An alanine in a loop between two helices is the landmark of this site: tiny as it is, the starting binder had three side chains gathered around it. The target is an RNA polymerase sigma-70 region 3 domain-containing protein from Labilithrix, possibly just one domain of it, and the binder is a helical minibinder of 94 residues.

Target: MRKELEAIVTALLEASEASGEVSLDAIGEAVGARAVSQDDVDSILHALEAKGRRIQAPEGGGGEKRLAQVIATARTLGAELGRKPSVAEIAARSGLTAEEVRHALALVQIMQR

Starting binder: SEEEKRELIIALIHNLQIAFLKFFIILRDFKGVSPEVKREFRELSRRFEEVARRFEEEGDLDVIEALIELGEELRELFKEAKEEYKEARRRRRR

Computed backbone of the complex, before any changes:
Amino acid sequence: MRKELEAIVTALLEASEASGEVSLDAIGEAVGARAVSQDDVDSILHALEAKGRRIQAPEGGGGEKRLAQVIATARTLGAELGRKPSVAEIAARSGLTAEEVRHALALVQIMQR
Amino acid sequence: SEEEKRELIIALIHNLQIAFLKFFIILRDFKGVSPEVKREFRELSRRFEEVARRFEEEGDLDVIEALIELGEELRELFKEAKEEYKEARRRRRR
């Protein structure tokens, strides 16, 4: 049996004992940057559901929308300012947190190279 | 700036993990999706796992473009799945 998957399931079960629900974000955080297969994901979901947990339906493209929003905001602000906007300026304009903006900007910076 | 690269790669992997998980759930619920979409999703998942393994196990910092390409391919596949879902709904009469 894969011990890493068992530990992930155990942690998610403990975190969701009161609510009975497991979010996709929580599963993603628990998996982290580990290399997992489709079968591994299916096993995690099945184990959670076997213990009565409900997997929250996707809320929509939060991460993808966030990236697109930050790119659009940065382009607009850059054109208005004539310089690269700061994290704070983008966060204020977009309504996102500074952490969310930093992650998206790091991606944009790499894509531009 | 290896530290900045690592932070970016971790963020990319986390975002892709969540995106693949969302798509996986959608495919579990949409029984009418074509075998082609399922096969392409499985292939993208294998490629993502391999890229994540290169970073995690080998410390490979040259994975950023591969992660970006995977994200773009997954987004295109999601568009295909949405079109199939719309078509399936149109063909159902009740």
């Amino acid at each position: 049996m894969r011990k890493e998957l068992e530990a992930i399931v155990t942690a998610l079960l403990e975190a969701s004992e009161a609510s009975g629900e497991v979010s996709l974000d929580a599963i993603g955080e628990a998996v982290g940057a580990r290399a997992v297969s489709q079968d591994d994901v299916d096993s995690i979901l099945h184990a959670l559901e076997a213990k009565g947990r409900r997997i929250q339906a996707p809320e929509g493209g939060g991460g993808e929308k966030r990236l697109a929003q930050v790119i659009a905001t940065a382009r607009t602000l850059g054109a208005e300012l004539g310089r690269k906007p700061s994290v704070a300026e983008i966060a204020a304009r977009s309504g996102l947190t500074a952490e969310e903006v930093r992650h998206a900007l790091a991606l944009v910076q790499i894509m531009q190279r | 700036s290896e530290e900045e690269k690592r932070e970016l790669i971790i963020a990319l992997i986390h975002n892709l993990q969540i995106a693949f998980l969302k798509f996986f759930i959608i495919l579990r619920d949409f029984k009418g999706v074509s075998p082609e979409v399922k096969r392409e999703f499985r292939e993208l998942s294998r490629r993502f796992e391999e890229v994540a393994r290169r970073f995690e196990e080998e410390g490979d910092l040259d994975v950023i473009e591969a992660l970006i390409e995977l994200g773009e391919e997954l987004r295109e596949l999601f568009k295909e799945a949405k079109e199939e879902y719309k078509e399936a709904r149109r063909r159902r009469r009740r």

All structures and binding effects here came from computation, not experiment.

That alanine is the target's A35, and the binder's second helix lay along its loop. The binder's first helix ran from the same loop across a greasy patch formed by target L24, I27 and L45, with acidic residues nearby. Each step was made on the best design so far and compared with it.

The first step, R28Y, was predicted to be harmful. R28, in the binder's first helix, had formed a salt bridge with target E49, which a neutral tyrosine cannot do. Losing that charge pair is a plausible cause, but the variant could not be placed on the target with confidence, so its contacts are unknown. R28 stayed.

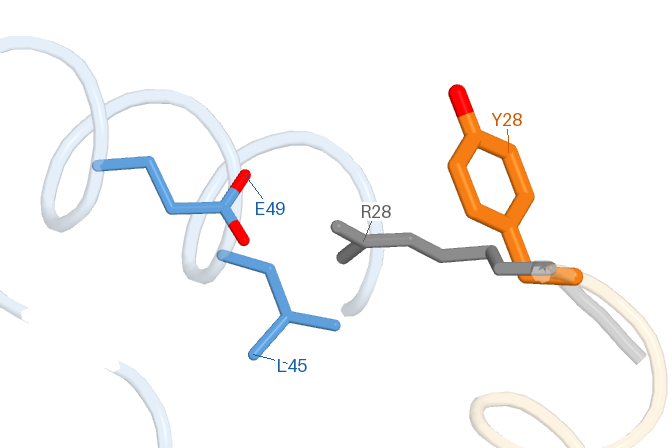
R28Y overlaid on the earlier pose near target L45 and E49, with the old side chain gray, the new one orange and target residues blue. Dashes in these pictures mark polar contacts in a single prediction; the text counts only contacts that most of the models share.

With E49Y, in the binder's second helix, the modelled interaction got stronger. The glutamate had rested against target A35, V36 and S37, close to the like charge of target D40. Tyrosine lay on the same three residues, presumably relieving the repulsion while offering the loop a broad ring. The pose also shifted, so the benefit may not be purely local. Y49 was carried forward.

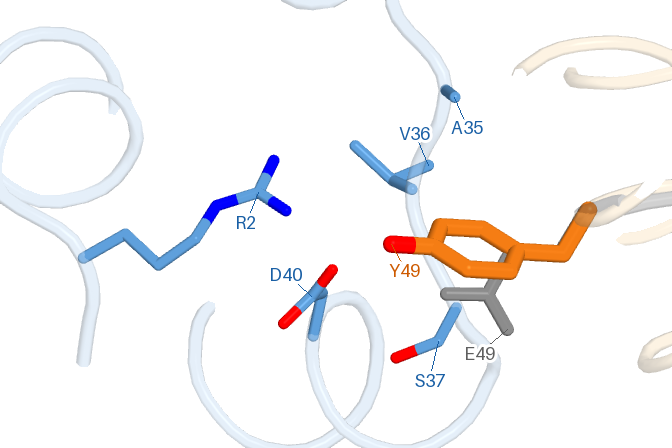
E49Y beside target A35, V36, S37 and D40, with the old binder overlaid on the new pose.

L21G made the modelled interaction much weaker. This first-helix leucine had nestled against target L24, I27 and L45, and the variant had no reliable docked position. Glycine leaves nothing to cover that hydrophobic patch and also tends to loosen helices; either could have mattered. The leucine was retained.

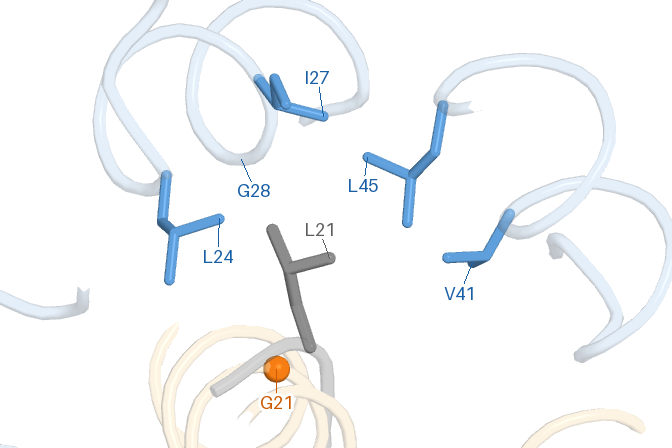
L21G overlaid on the earlier pose, facing target L24, I27 and L45.

F24K, a turn further along, was predicted to be helpful. The binder's phenylalanine had leaned on target Q38, D42 and L45. Lysine preserved those contacts, reached V41, and added a hydrogen bond to Q38 and a salt bridge with D42, although binder L21 lost touch with target L45. Lysine probably suits this mixed surface because its carbon chain can lie on the greasy part while its charged tip meets the polar part. It joined the best design so far.

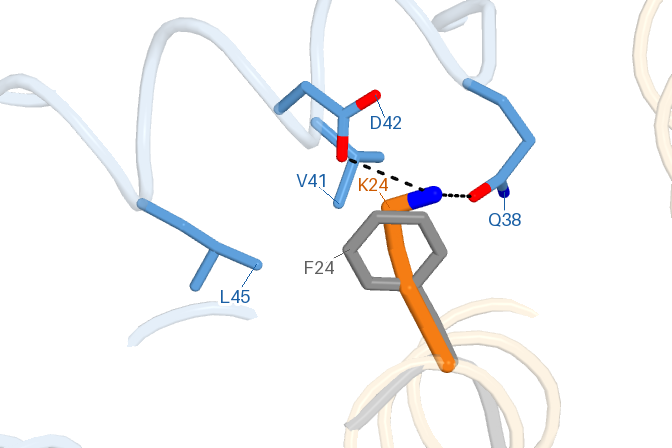
F24K among target Q38, V41, D42 and L45, with the old binder overlaid on the new pose.

The next step, L8Q/H14K, strengthened the modelled interaction. Both positions are in the binder's first helix. L8 had touched target A106, whereas Q8 touched I110. H14 had lain against target E29 and hydrogen-bonded to H103; K14 instead formed a salt bridge with E29 and rested on G32. Binder Q17 also picked up a hydrogen bond to the target's G32 backbone. The new charge pair is an appealing explanation, but neither substitution was tried alone, so neither can claim the credit. Both were kept.

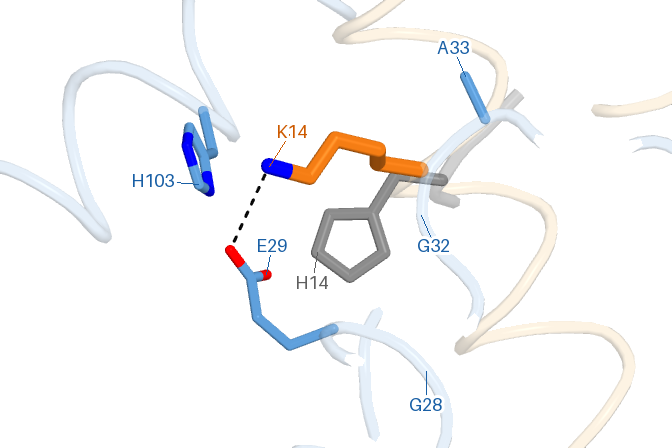
H14K with target G28, E29, G32, A33 and H103.

Q17W was predicted to be very harmful. From the binder's first helix, the glutamine had hydrogen-bonded to the backbone of target G32 and R34. Tryptophan traded those bonds for contact with target G28, V31, V36 and V41. The extra hydrophobic contact apparently could not make up for leaving the loop backbone without its polar partner, and the substitution was dropped.

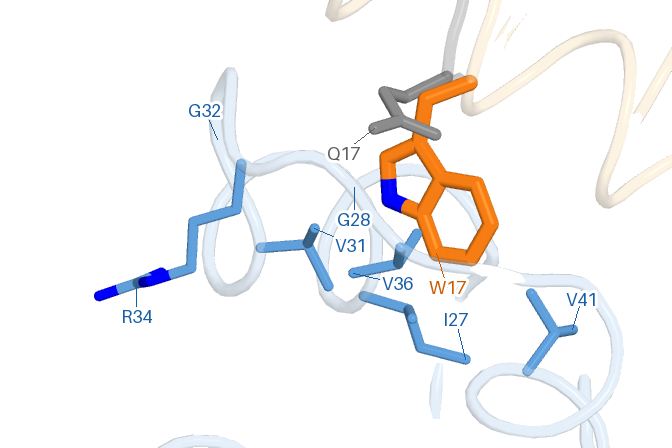
Q17W near target G28, V31, G32, R34, V36 and V41.

For I25A, the prediction was harmless. The first-helix isoleucine had touched target L24, L45, I55 and P58, and alanine reached only L24 and P58. Binder R28 meanwhile settled against target L45, perhaps compensating. With nothing gained, I25 remained.

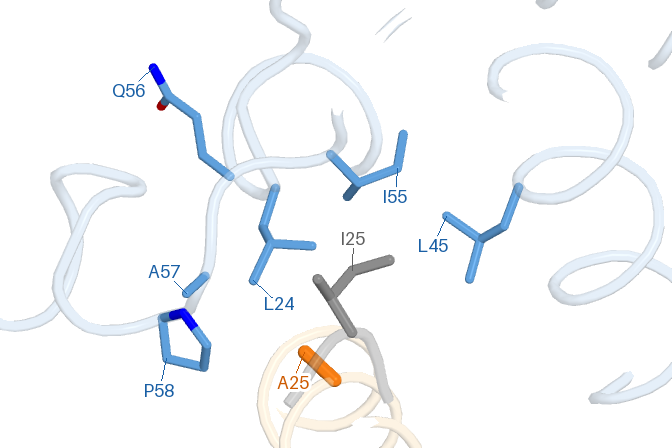
I25A facing target L24, L45, I55 and P58.

R53K left the modelled interaction about the same. The arginine, in the binder's second helix, had only grazed target A35. Lysine made fuller contact with it and carried the same charge, evidently too small a difference to matter. It was not adopted.

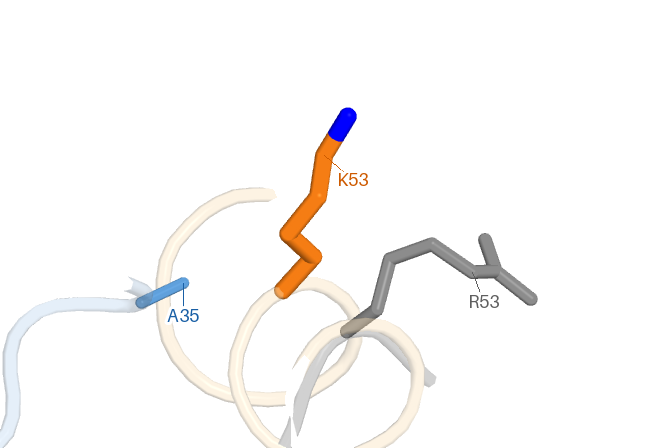
R53K next to target A35.

E65Y was predicted to be harmless. Neither glutamate nor tyrosine made lasting contact with the target from this spot in the binder's third helix, which fits the lack of effect. E65 stayed.

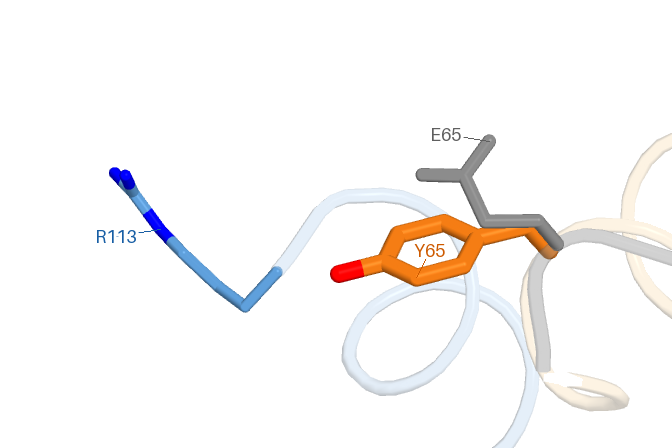
E65Y with target R113.

Q17N made the modelled interaction stronger. Asparagine formed the same hydrogen bonds as glutamine, to the backbone of target G32 and R34, so the contacts alone don't explain the gain. A shorter side chain may hold its amide in place with less flexibility to give up. Together with the tryptophan result, this suggested a position suited to a compact polar group. N17 went into the best design so far.

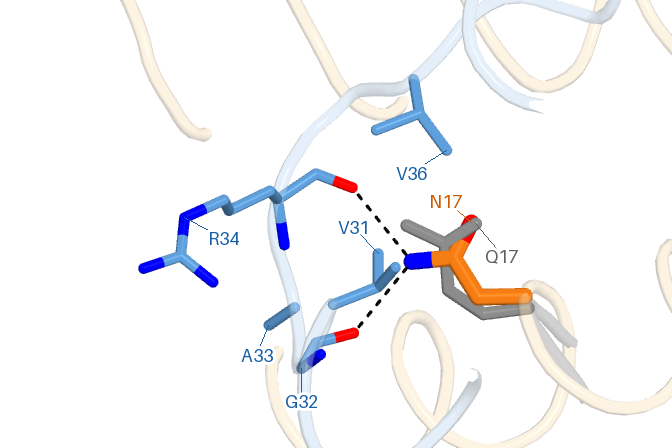
Q17N at the target's V31 to V36 stretch, with the old binder overlaid on the new pose.

After N15Y, the modelled interaction was essentially unchanged. The first-helix asparagine had no persistent partner on the target, while tyrosine reached target L107. Binder E7 gained a salt bridge with target R102, but binder K14 lost its bridge with target E29. These changes may have offset each other, and the tyrosine was not kept.

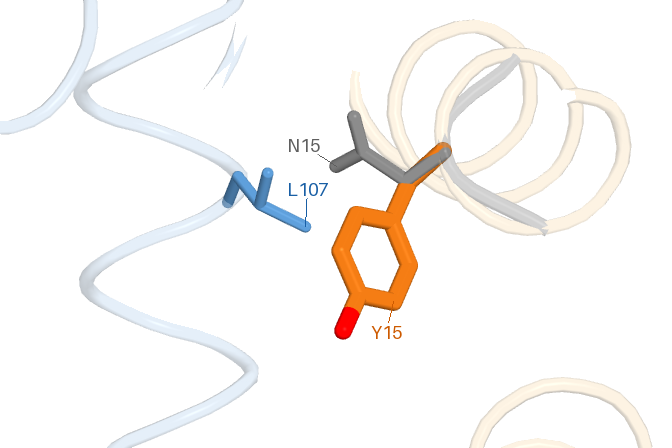
N15Y beside target L107, with the old binder overlaid on the new pose.

K38R was predicted to make no real difference. It exchanged one positive side chain for another in the binder's second helix, and neither engaged the target consistently. K38 was left in place.

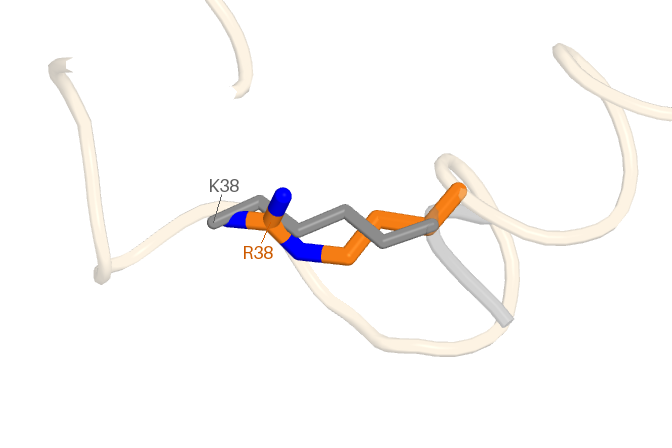
K38R, with no target residue close enough to be drawn.

With A52F, the modelled interaction became far weaker. The second-helix alanine had sat directly against target A35, and phenylalanine spread over A33, R34 and A35. Elsewhere, binder I10, K14 and L21 lost their links to target A33, E29 and L45 respectively, while binder I25 gained target I55 and binder R28 gained L45. The likely reading is that a big ring in this close fit disturbed the seating of the first helix. Alanine was retained.

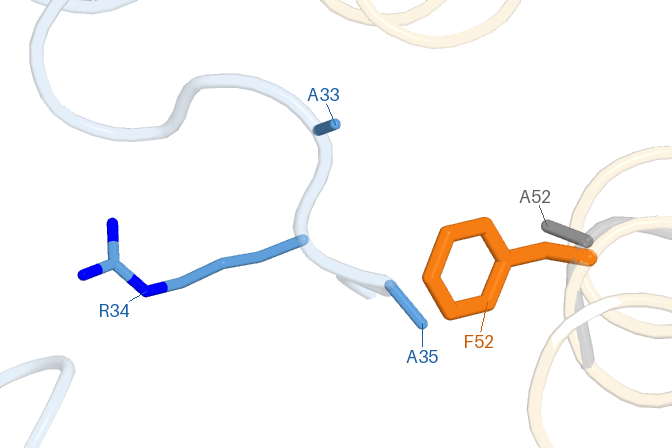
A52F against target A33, R34 and A35, with the old binder overlaid on the new pose.

R53K, tried again on the updated binder, was once more predicted to be harmless. Lysine again turned a glancing touch on target A35 into proper contact, and this time binder K24 lost contact with target L45. Either basic residue seemed acceptable, and R53 stayed.

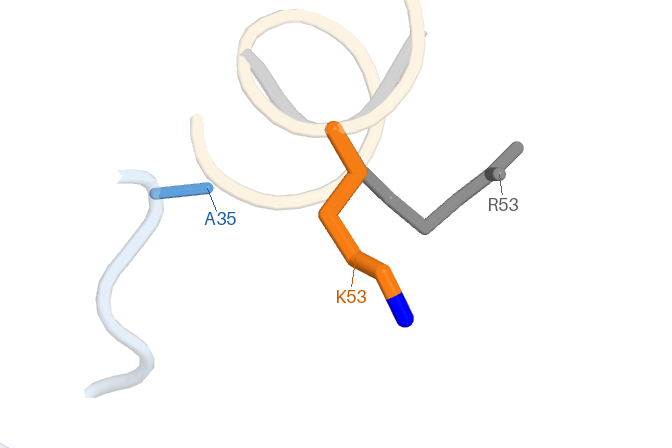
R53K near target A35, with the old binder overlaid on the new pose.

E56Q had no appreciable effect on the modelled interaction. The second-helix glutamate had hydrogen-bonded to the backbone of target A35, but also sat near the like charge of target E4. Glutamine lost both the repulsion and the bond, only brushing R34 and A35, and binder K24 came off target L45. The benefit and the costs may have cancelled. E56 was kept.

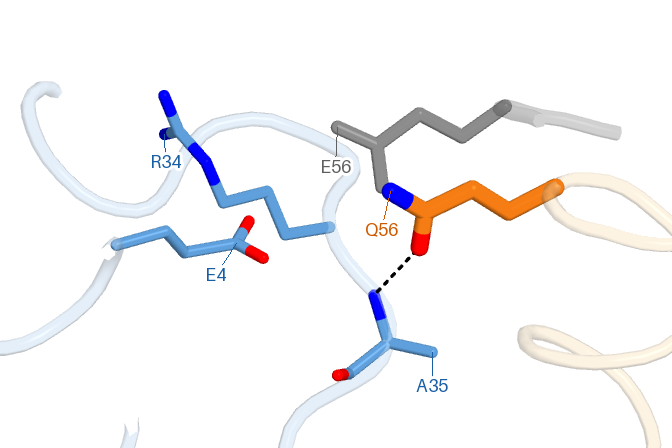
E56Q with target E4, R34 and A35.

L21F was predicted to be harmful. Where the binder's leucine had touched target L24, I27 and L45, phenylalanine touched I27, V31, V41 and L45, and the pose shifted. Binder K22 lost its salt bridge with target D25, and binder I26 left target P58. New contacts from binder I25 to target I55 and from binder R75 to the target's M111 backbone apparently did not compensate. Since glycine had also been worse, the patch seemed to prefer something of about leucine's size and shape, and L21 remained.

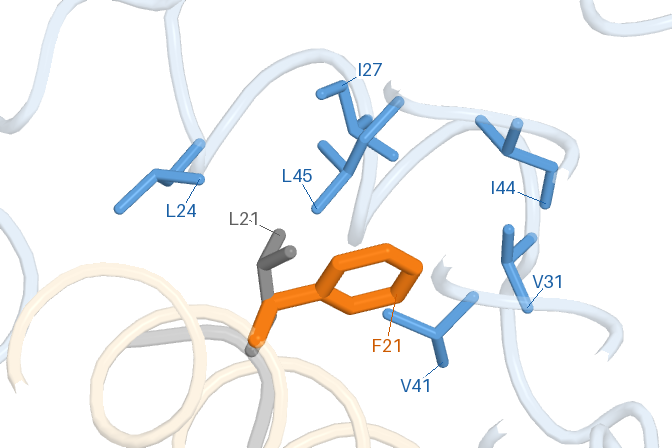
L21F among target L24, I27, V31, V41 and L45, with the old binder overlaid on the new pose.

The best design overall carried L8Q/H14K/Q17N/F24K/E49Y. Its modelled interaction was far stronger than that of the starting binder, and its interface was predicted with confidence.

Final binder: SEEEKREQIIALIKNLNIAFLKFKIILRDFKGVSPEVKREFRELSRRFYEVARRFEEEGDLDVIEALIELGEELRELFKEAKEEYKEARRRRRR

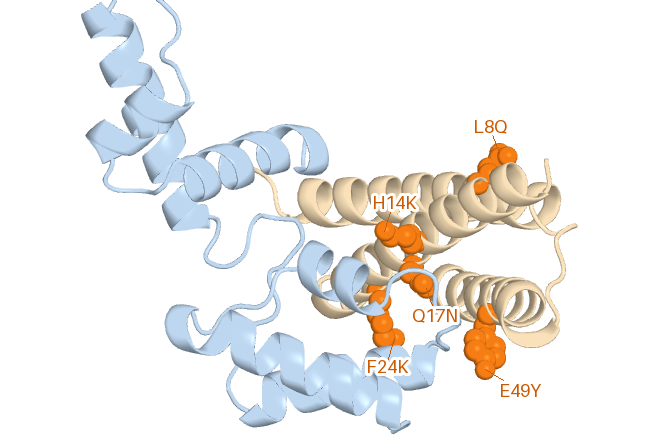
The whole final complex, with the target pale blue, the binder pale orange and the side chains that differ from the start shown as orange spheres.

For this target, the predictions favor a medium-sized aliphatic residue at binder position 21, covering target L24, I27 and L45. They favor positive side chains facing the acids around it: binder K24 for target D42 and binder R28 for target E49. Binder K14 and K22 paired with target E29 and D25 in the same way, though neither was tested alone. Along the target's loop, they favor a short amide at binder position 17 for the G32 and R34 backbone, tyrosine at 49 over target A35 to S37, and a small residue at 52 against target A35. Binder positions 15, 25, 38, 53, 56 and 65 tolerated what was tried there.

The predictions argue against large rings at binder positions 17, 21 and 52, glycine at 21, giving up the charge at 28, and an acid at 49, close to target D40. Touching more target residues was no guarantee of a stronger modelled interaction; matching size and charge to each spot appeared to matter more.